Client: My target is ferrous iron transport protein A from Atopobiaceae: MAEAPVASSGGGPALPLSLANPGSVLTVRKVRRGAAAQHLANLGFVEGAQVRVVNQTSAGTIVSIKGSQLGLDRDTARQVMCC

My starting binder is a nanobody: QVQLQESGGGLVMTGGSLRLSCAVSGRTSSVQTVAWFRQAPGKEREFVSGMILSNGDTYSADSVKDRFTISRDKTKNTVYLQMNSLKPEDTAVYYCAASLRVPGIYYISRDRYLYWGQGTQVTVSS

In silico complex, binder last:
């Protein structure tokens, strides 16, 4: 069974946002290419930005970034790499 | 343009149930999410529950997720909010709102909802 590295604040291994525990505060390392990538960048998902995981749901990952909450569908949440 | 009309509000006792309806019309193919918000006196309008129309997936605020269920009747272009186990703190004007499609993202923040109904009052008494 493969297990992604555990998210931590600071310089640990990066993991997809979809695997982070609710309540975690993470730093964006990169957003992988995808249909939503430019829109995510416009919303503040850029290297160094802080993101808080509000909830993990079957529809995807709900996050808070720059004081706003939004949901990322499961595919998109896998494209946001954090540490 | 998208038009939204709420109905089903009213007075209900603590512990009771109520079902709100939101009729959605106009250019509905451009809508990604229909969501319910509520505004209690003196408070900001807050997210309650939403549905992604393309696949029926739902998401709800933690404070209501075990008591409120959002659903739809696609043949009537109507979205419902079933509210069970109502409490006095659920007293508010409930609004139906719609957001436009964006790849990979769905919204919780009211600022991203462009179309709003007029609201329907829900009052929960002791």
């Amino acid at each position: 069974m493969a297990e992604a590295p555990v998210a931590s604040s600071g310089g640990g291994p990066a993991l997809p946002l979809s695997l982070a525990n609710p309540g975690s505060v993470l730093t964006v390392r990169k957003v992988r290419r995808g249909a939503a990538a430019q829109h995510l960048a416009n919303l503040g998902f850029v290297e160094g930005a802080q993101v808080r995981v509000v909830n993990q749901t079957s529809a995807g990952t709900i996050v808070s970034i720059k004081g706003s909450q939004l949901g990322l569908d499961r595919d998109t949440a896998r494209q946001v790499m954090c540490c | 343009q998208v038009q939204l009309q709420e109905s089903g509000g009213g007075l209900v006792m603590t512990g009771g149930s109520l079902r709100l309806s939101c009729a959605v019309s106009g250019r509905t193919s451009s809508v990604q999410t229909v969501a319910w918000f509520r505004q209690a006196p003196g408070k900001e309008r807050e997210f309650v529950s939403g549905m992604i129309l393309s696949n029926g997936d739902t998401y709800s605020a933690d404070s209501v997720k075990d008591r409120f269920t959002i659903s739809r009747d696609k043949t009537k272009n109507t979205v419902y909010l079933q509210m069970n186990s109502l409490k006095p703190e659920d007293t508010a004007v409930y609004y139906c709102a719609a957001s436009l499609r964006v790849p990979g993202i769905y919204y919780i923040s009211r600022d991203r909802y462009l179309y709003w109904g007029q609201g329907t009052q829900v009052t929960v008494s002791s």

How does it sit?

Consultant: Structures and binding effects here are computed estimates, untested by experiment. Numbering is sequential along each chain, with no antibody scheme.

The binder's CDR3 loop dominates. Its Gly104 and Tyr106 form backbone hydrogen bonds with target Asp73 and Gly71, respectively, while its Ile105 lies against target His39, Leu40, Leu43 and Leu70. In CDR2, Asp57 touches target Ala59.

Client: Binder Tyr106 also rests against target Ile62, Gly71 and Leu72. Does mutating Tyr106 to Phe outperform the start?

Consultant: Yes, it is predicted to, and becomes the best design so far. Phe keeps those contacts and adds target Ala59, Gly60 and Asp73, suggesting that the ring settles better without its hydroxyl. Elsewhere, binder Asp62 gains a hydrogen bond to target Asn55, while binder Tyr107 loses one to target His39.

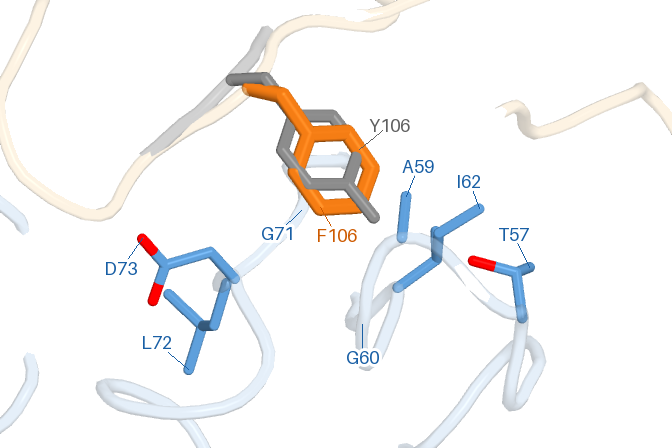
Tyr106 to Phe, with the old side chain gray, the new one orange, and target residues including Ile62 and Gly71 blue. These views use one predicted model apiece and draw its polar contacts as dashes; the text goes by what most predictions agree on, which may be fewer bonds.

Client: Binder Ile108 touches target Ile62. Should Ile108 to Phe bind worse than the best design so far?

Consultant: Yes, it is modelled as worse, so Ile stays. The ring also reaches target strand residues Gln69 and Leu70, but the pose shifts and binder Phe106 loses target Ala59. The extra bulk probably displaces its neighbors.

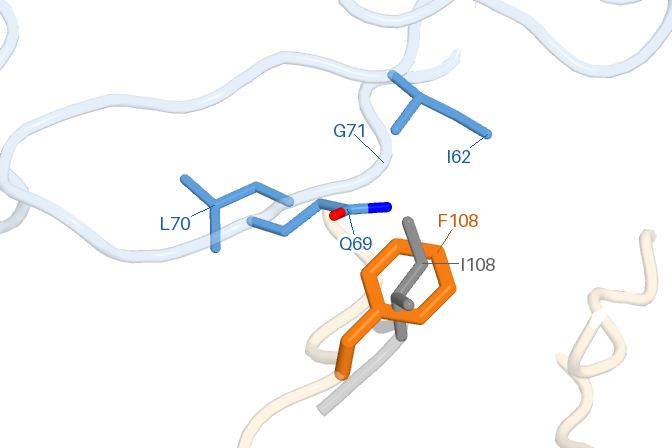
Ile108 to Phe beside target Ile62, Gln69 and Leu70.

Client: Next door, binder Ser109 grazes target Gln69. Is Ile108 to Tyr with Ser109 to Asn better or worse?

Consultant: Far worse; predicted binding drops sharply. Tyr still touches target Ile62 and Asn still grazes Gln69, so the contacts don't explain the loss.

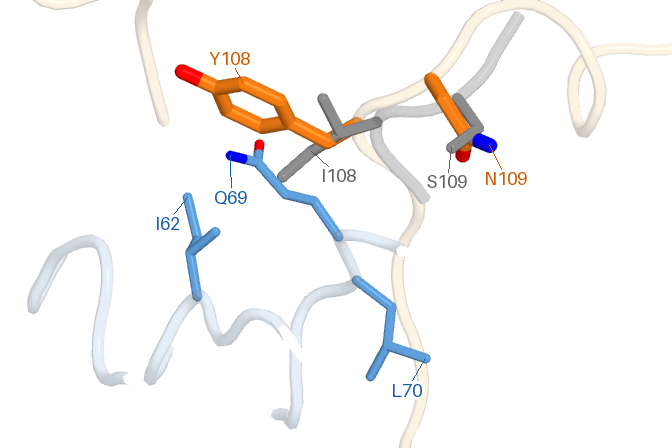
Ile108 to Tyr and Ser109 to Asn near target Ile62, Gln69 and Leu70.

Client: Binder Asp57 now touches target Ser58 and Ala59 and forms a salt bridge with Arg74. What should Asp57 to Asn do, together with Phe106 to Met over target Gly71?

Consultant: It is expected to diminish binding greatly. No reliable pose emerges. Flexible Met may be a poor substitute for a flat ring, though this mutant alone cannot separate the mutations.

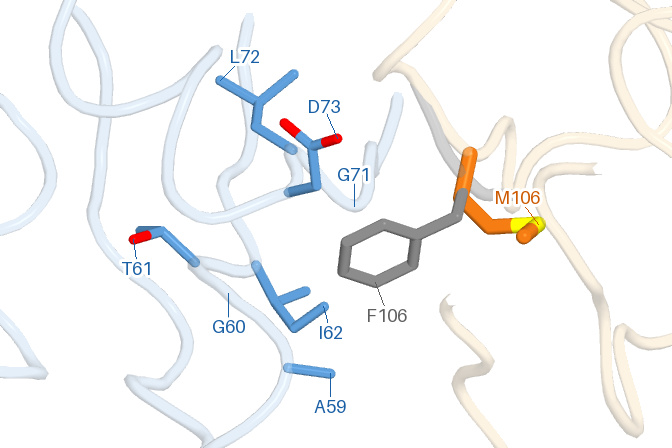
Phe106 to Met among target Ala59, Ile62 and Gly71.

Client: Binder Tyr59 lies against target Thr57 and Ala59, and binder Val102 against target His39. Does Tyr59 to Gln with Val102 to Ile beat the best design so far?

Consultant: No, it is predicted to fall far short, with no dependable placement. Either losing the CDR2 ring or adding bulk by the target helix could be responsible.

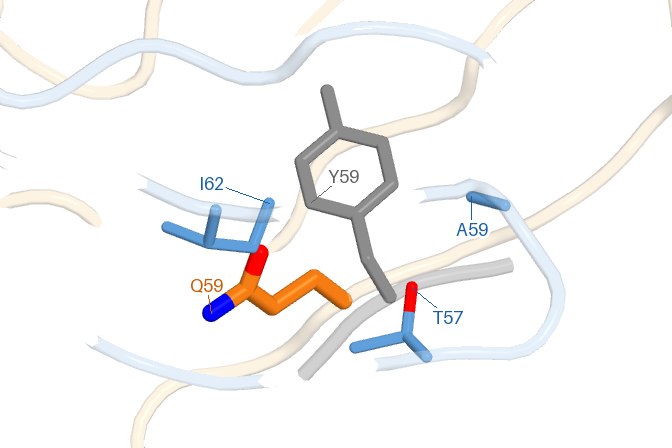
Tyr59 to Gln beside target Thr57, Ala59 and Ile62.

Client: Binder Tyr107 now only brushes target His39. Should Tyr107 to Ile weaken binding?

Consultant: Yes, severely, in the prediction, and the pose becomes uncertain. So light a contact doesn't explain that; perhaps the ring supports the shape of CDR3 in a way that branched Ile cannot.

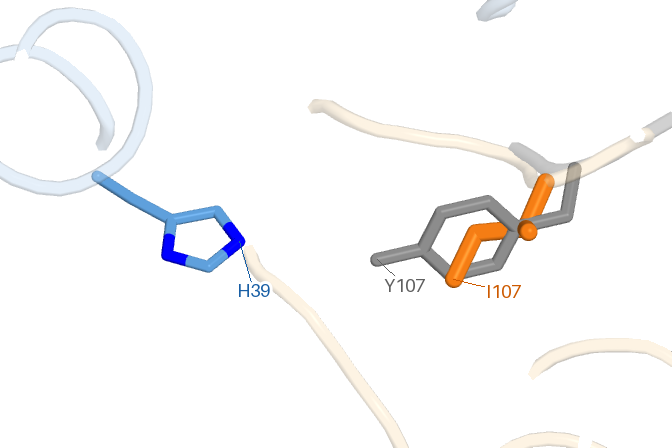
Tyr107 to Ile near target His39.

Client: Is Phe106 to Leu, replacing the ring against target Ile62 and Gly71, better or worse?

Consultant: Much worse for computed binding, with no convincing pose. Leu is hydrophobic too, so the site seems to need the ring's breadth and flatness as well.

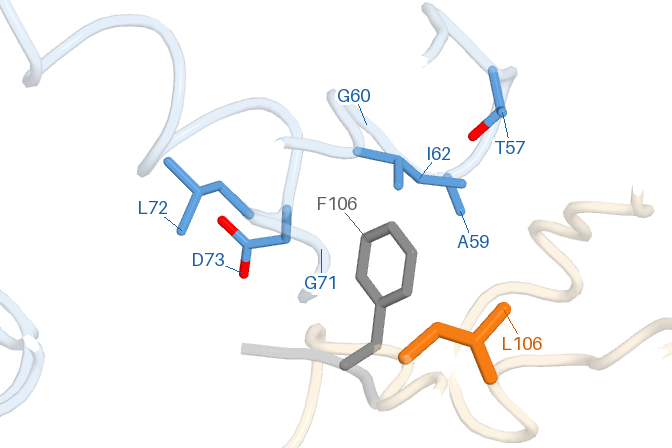
Phe106 to Leu, laid onto the earlier pose, with target Ala59, Ile62 and Gly71.

Client: What is the expected effect of Asp57 to Asn, at the salt bridge to target Arg74, plus Ser109 to Asp, near target Gln69?

Consultant: It is expected to enhance binding, and both mutations join Phe106 in the best design so far. Asn57 trades the salt bridge for a hydrogen bond to target Ser58's backbone, and binder Ile52 gains contact with target Ala59. Asp109 only skims target Gln69. Unlike Asp, Asn has a side-chain hydrogen bond donor, which may suit this target loop, but neither mutation is tested alone.

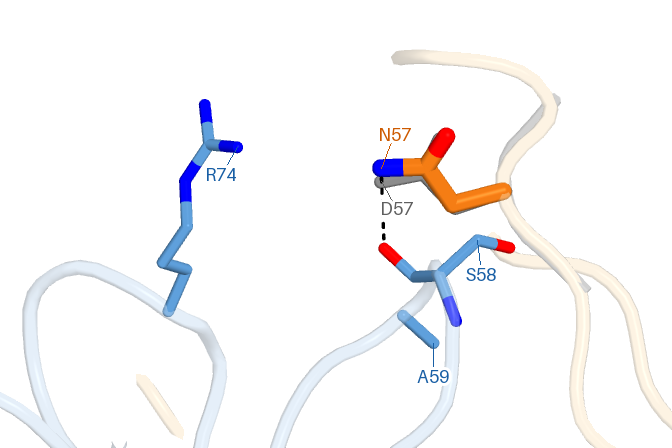
Asp57 to Asn beside target Ser58, Ala59 and Arg74.

Client: On this new background, binder Ile108 still touches target Ile62. Does Ile108 to Phe come out ahead?

Consultant: No, it is predicted to underperform. Phe again adds target Gln69 and Leu70 while shifting the pose, and binder Asn57 loses its bond to target Ser58. The local gain apparently costs a better fit elsewhere.

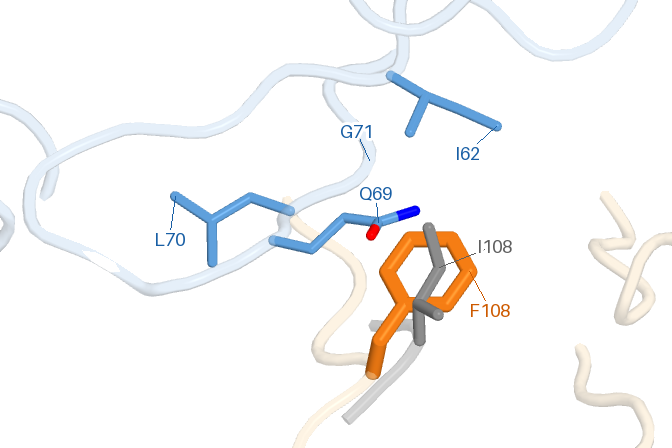
Ile108 to Phe with target Ile62, Gln69, Leu70 and Gly71.

Client: Binder Arg112 hardly reaches target Leu43, while Phe106 covers target Gly71 and its neighbors. Should Phe106 to Ala with Arg112 to Phe bind worse?

Consultant: Yes, far worse by prediction, without a trustworthy pose. Ala's methyl group probably leaves the ring's space unfilled, although the change at 112 may contribute.

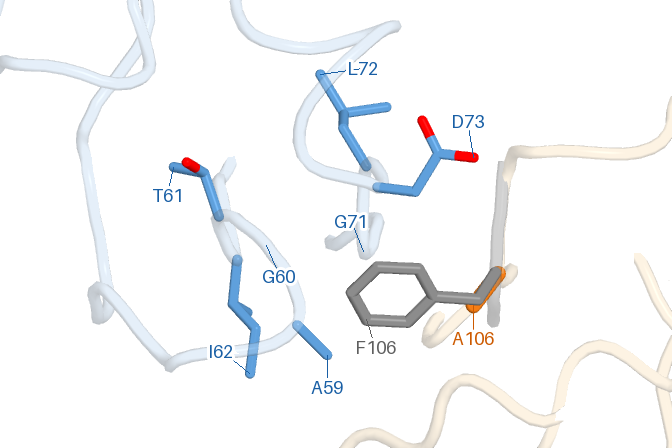
Phe106 to Ala among target Ala59, Ile62 and Gly71.

Client: At those same positions, is Phe106 to Leu with Arg112 to Ile better or worse?

Consultant: Far worse in modelled binding. The pose shifts, Leu106 retains only its contact and backbone bond with target Gly71, and Ile112 just brushes target Leu70. That fits the earlier loss with Leu alone.

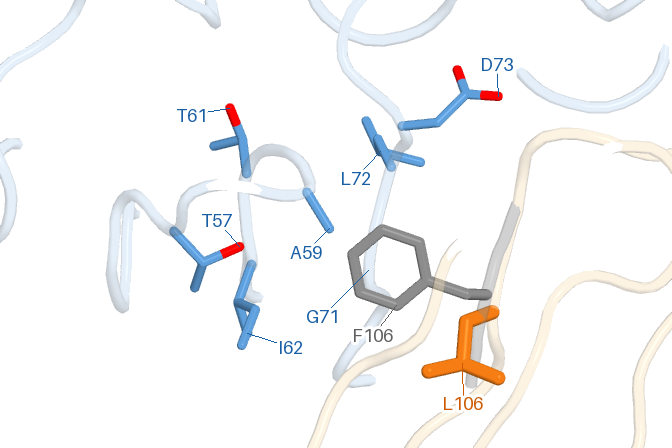
Phe106 to Leu near target Ile62, Gly71 and Leu72.

Client: What should I expect from Tyr107 to Phe, at that faint contact with target His39?

Consultant: Essentially no change in predicted binding, so Tyr stays. Phe grazes target Leu70, while binder Ile105 swaps target Leu70 for His39. Given the result with Ile at 107, the ring seems to matter more than the hydroxyl.

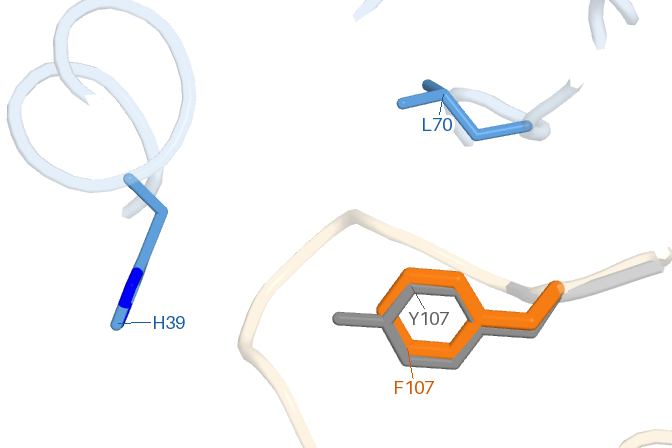
Tyr107 to Phe with target His39 and Leu70.

Client: Binder Phe106 still spans target Ala59, Ile62 and Asp73. Does reverting Phe106 to Tyr outperform the best design so far?

Consultant: No, it is computed to bind worse. Tyr gains a hydrogen bond to target Gly60's backbone but loses Ile62 and Asp73, and binder Asn57 lets go of target Ser58. Accommodating the hydroxyl may pull the ring out of position.

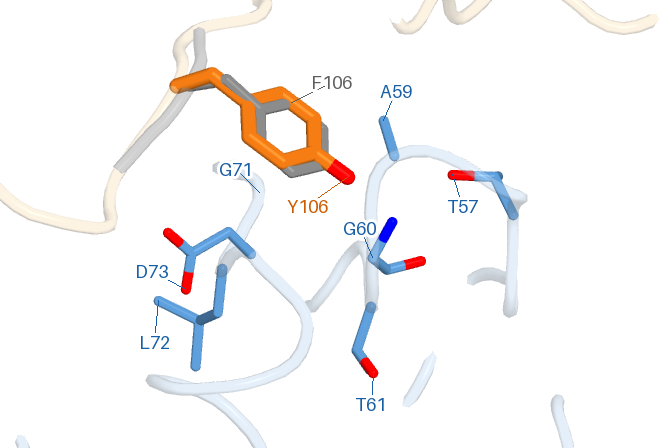
Phe106 to Tyr beside target Ala59, Gly60 and Gly71.

Client: Should Phe106 to Val, facing that same target patch, bind worse?

Consultant: Yes, the predicted loss is large, and no clear pose forms. Val is probably too short to cover the patch.

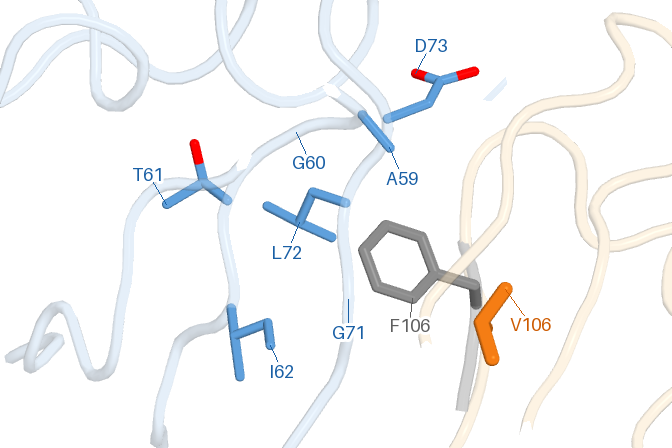
Phe106 to Val among target Ala59, Ile62 and Gly71.

Client: Binder Gly104 holds target Asp73 through the backbone, as Phe106 holds target Gly71. Is Gly104 to Gln with Phe106 to Ile better or worse?

Consultant: Much worse, the prediction says. The binder adopts a different pose, where Gln104 has no stable contact and Ile106 touches target Leu70 while keeping the Gly71 bond. Losing the ring is a plausible cause, but Gln may share the blame.

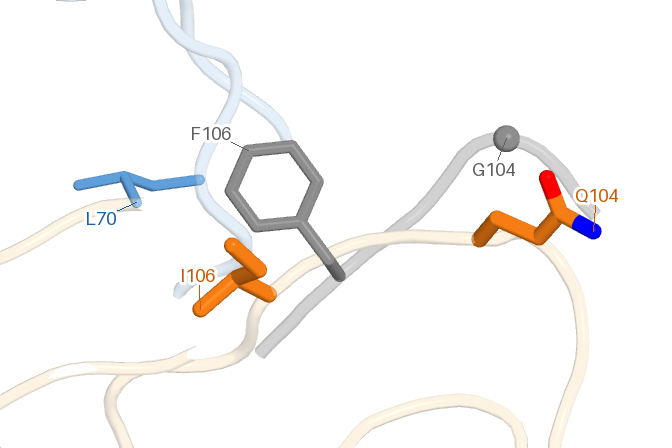
Gly104 to Gln and Phe106 to Ile near target Leu70, with the old binder laid onto the new pose.

Client: And what is expected from Gly104 to Asp with Phe106 to Pro, at those backbone bonds?

Consultant: Greatly diminished binding is expected, with no settled pose. Pro lacks both an aromatic ring and a backbone NH, and Asp could repel target Asp73. Either might disrupt the pairing.

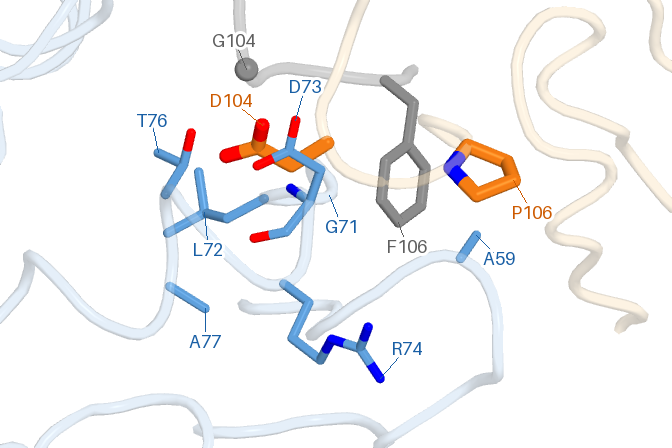
Gly104 to Asp and Phe106 to Pro, laid onto the earlier pose, with target Gly71, Asp73 and Arg74.

Client: Binder Gly104 offers only its backbone bond, and Arg110 has no lasting target contact. Does Gly104 to Phe with Arg110 to Ala outperform the best design so far?

Consultant: Yes, it is predicted to, and both mutations are kept. Phe104 preserves the bond to target Asp73, adds a backbone hydrogen bond to Thr76, and nestles against target Ala35, Ala36, His39 and Thr76. Binder Ile108 gains target Leu70, while binder Val102 loses His39. Ala110 makes no steady contact, so the ring covering this largely helical patch is the likelier explanation, though no mutant isolates it.

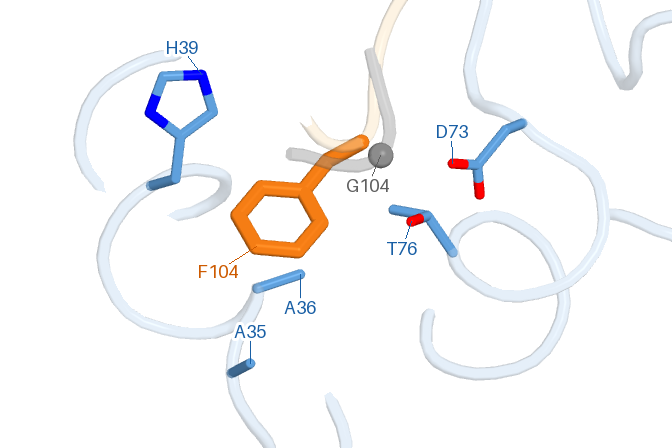
Gly104 to Phe among target Ala35, Ala36, His39, Asp73 and Thr76.

Client: Binder Ile105 leans on target Leu43 and Leu70. Should Ile105 to Asn bind worse?

Consultant: Yes, far worse as modelled, with no reliable pose. A polar amide probably gains too little from those leucines to repay shedding its water.

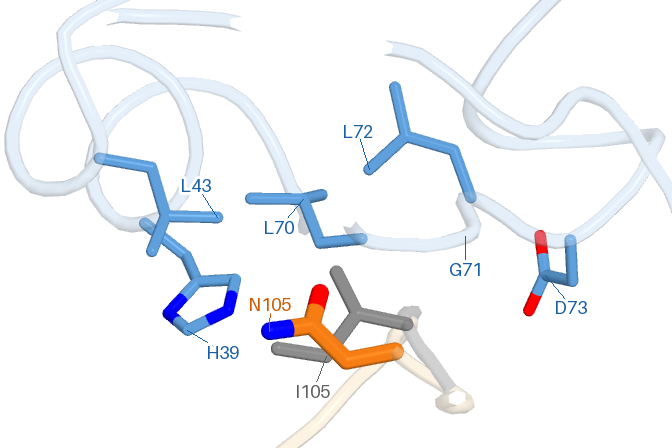
Ile105 to Asn beside target His39, Leu43 and Leu70.

Client: Which design is best overall?

Consultant: The one carrying Asp57 to Asn, Gly104 to Phe, Tyr106 to Phe, Ser109 to Asp and Arg110 to Ala. It is predicted to bind far better than the start, with a confidently modelled interface: QVQLQESGGGLVMTGGSLRLSCAVSGRTSSVQTVAWFRQAPGKEREFVSGMILSNGNTYSADSVKDRFTISRDKTKNTVYLQMNSLKPEDTAVYYCAASLRVPFIFYIDADRYLYWGQGTQVTVSS

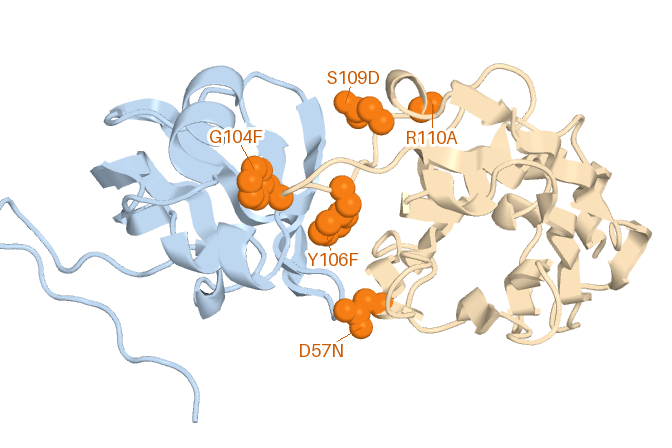
The final complex, with the target pale blue, the binder pale orange and side chains that differ from the start as orange spheres.

Client: So what does this target want from a binder?

Consultant: The predictions favor a CDR3 whose backbone pairs with target Gly71 and Asp73, surrounded by well-fitted hydrophobic side chains. On the binder, that means Phe at 106 above all, Ile at 105 against the target leucines, Ile at 108 against target Ile62, Tyr or Phe at 107, and probably Phe at 104. In CDR2, Asn57 and Tyr59 appear to suit the target loop around Ser58 and Ala59, though that evidence comes from paired mutations.

They disfavor nonaromatic residues or an added hydroxyl at 106, polar Asn at 105, Ile at 107 and bulky rings at 108, where new contacts can come at the expense of the overall fit.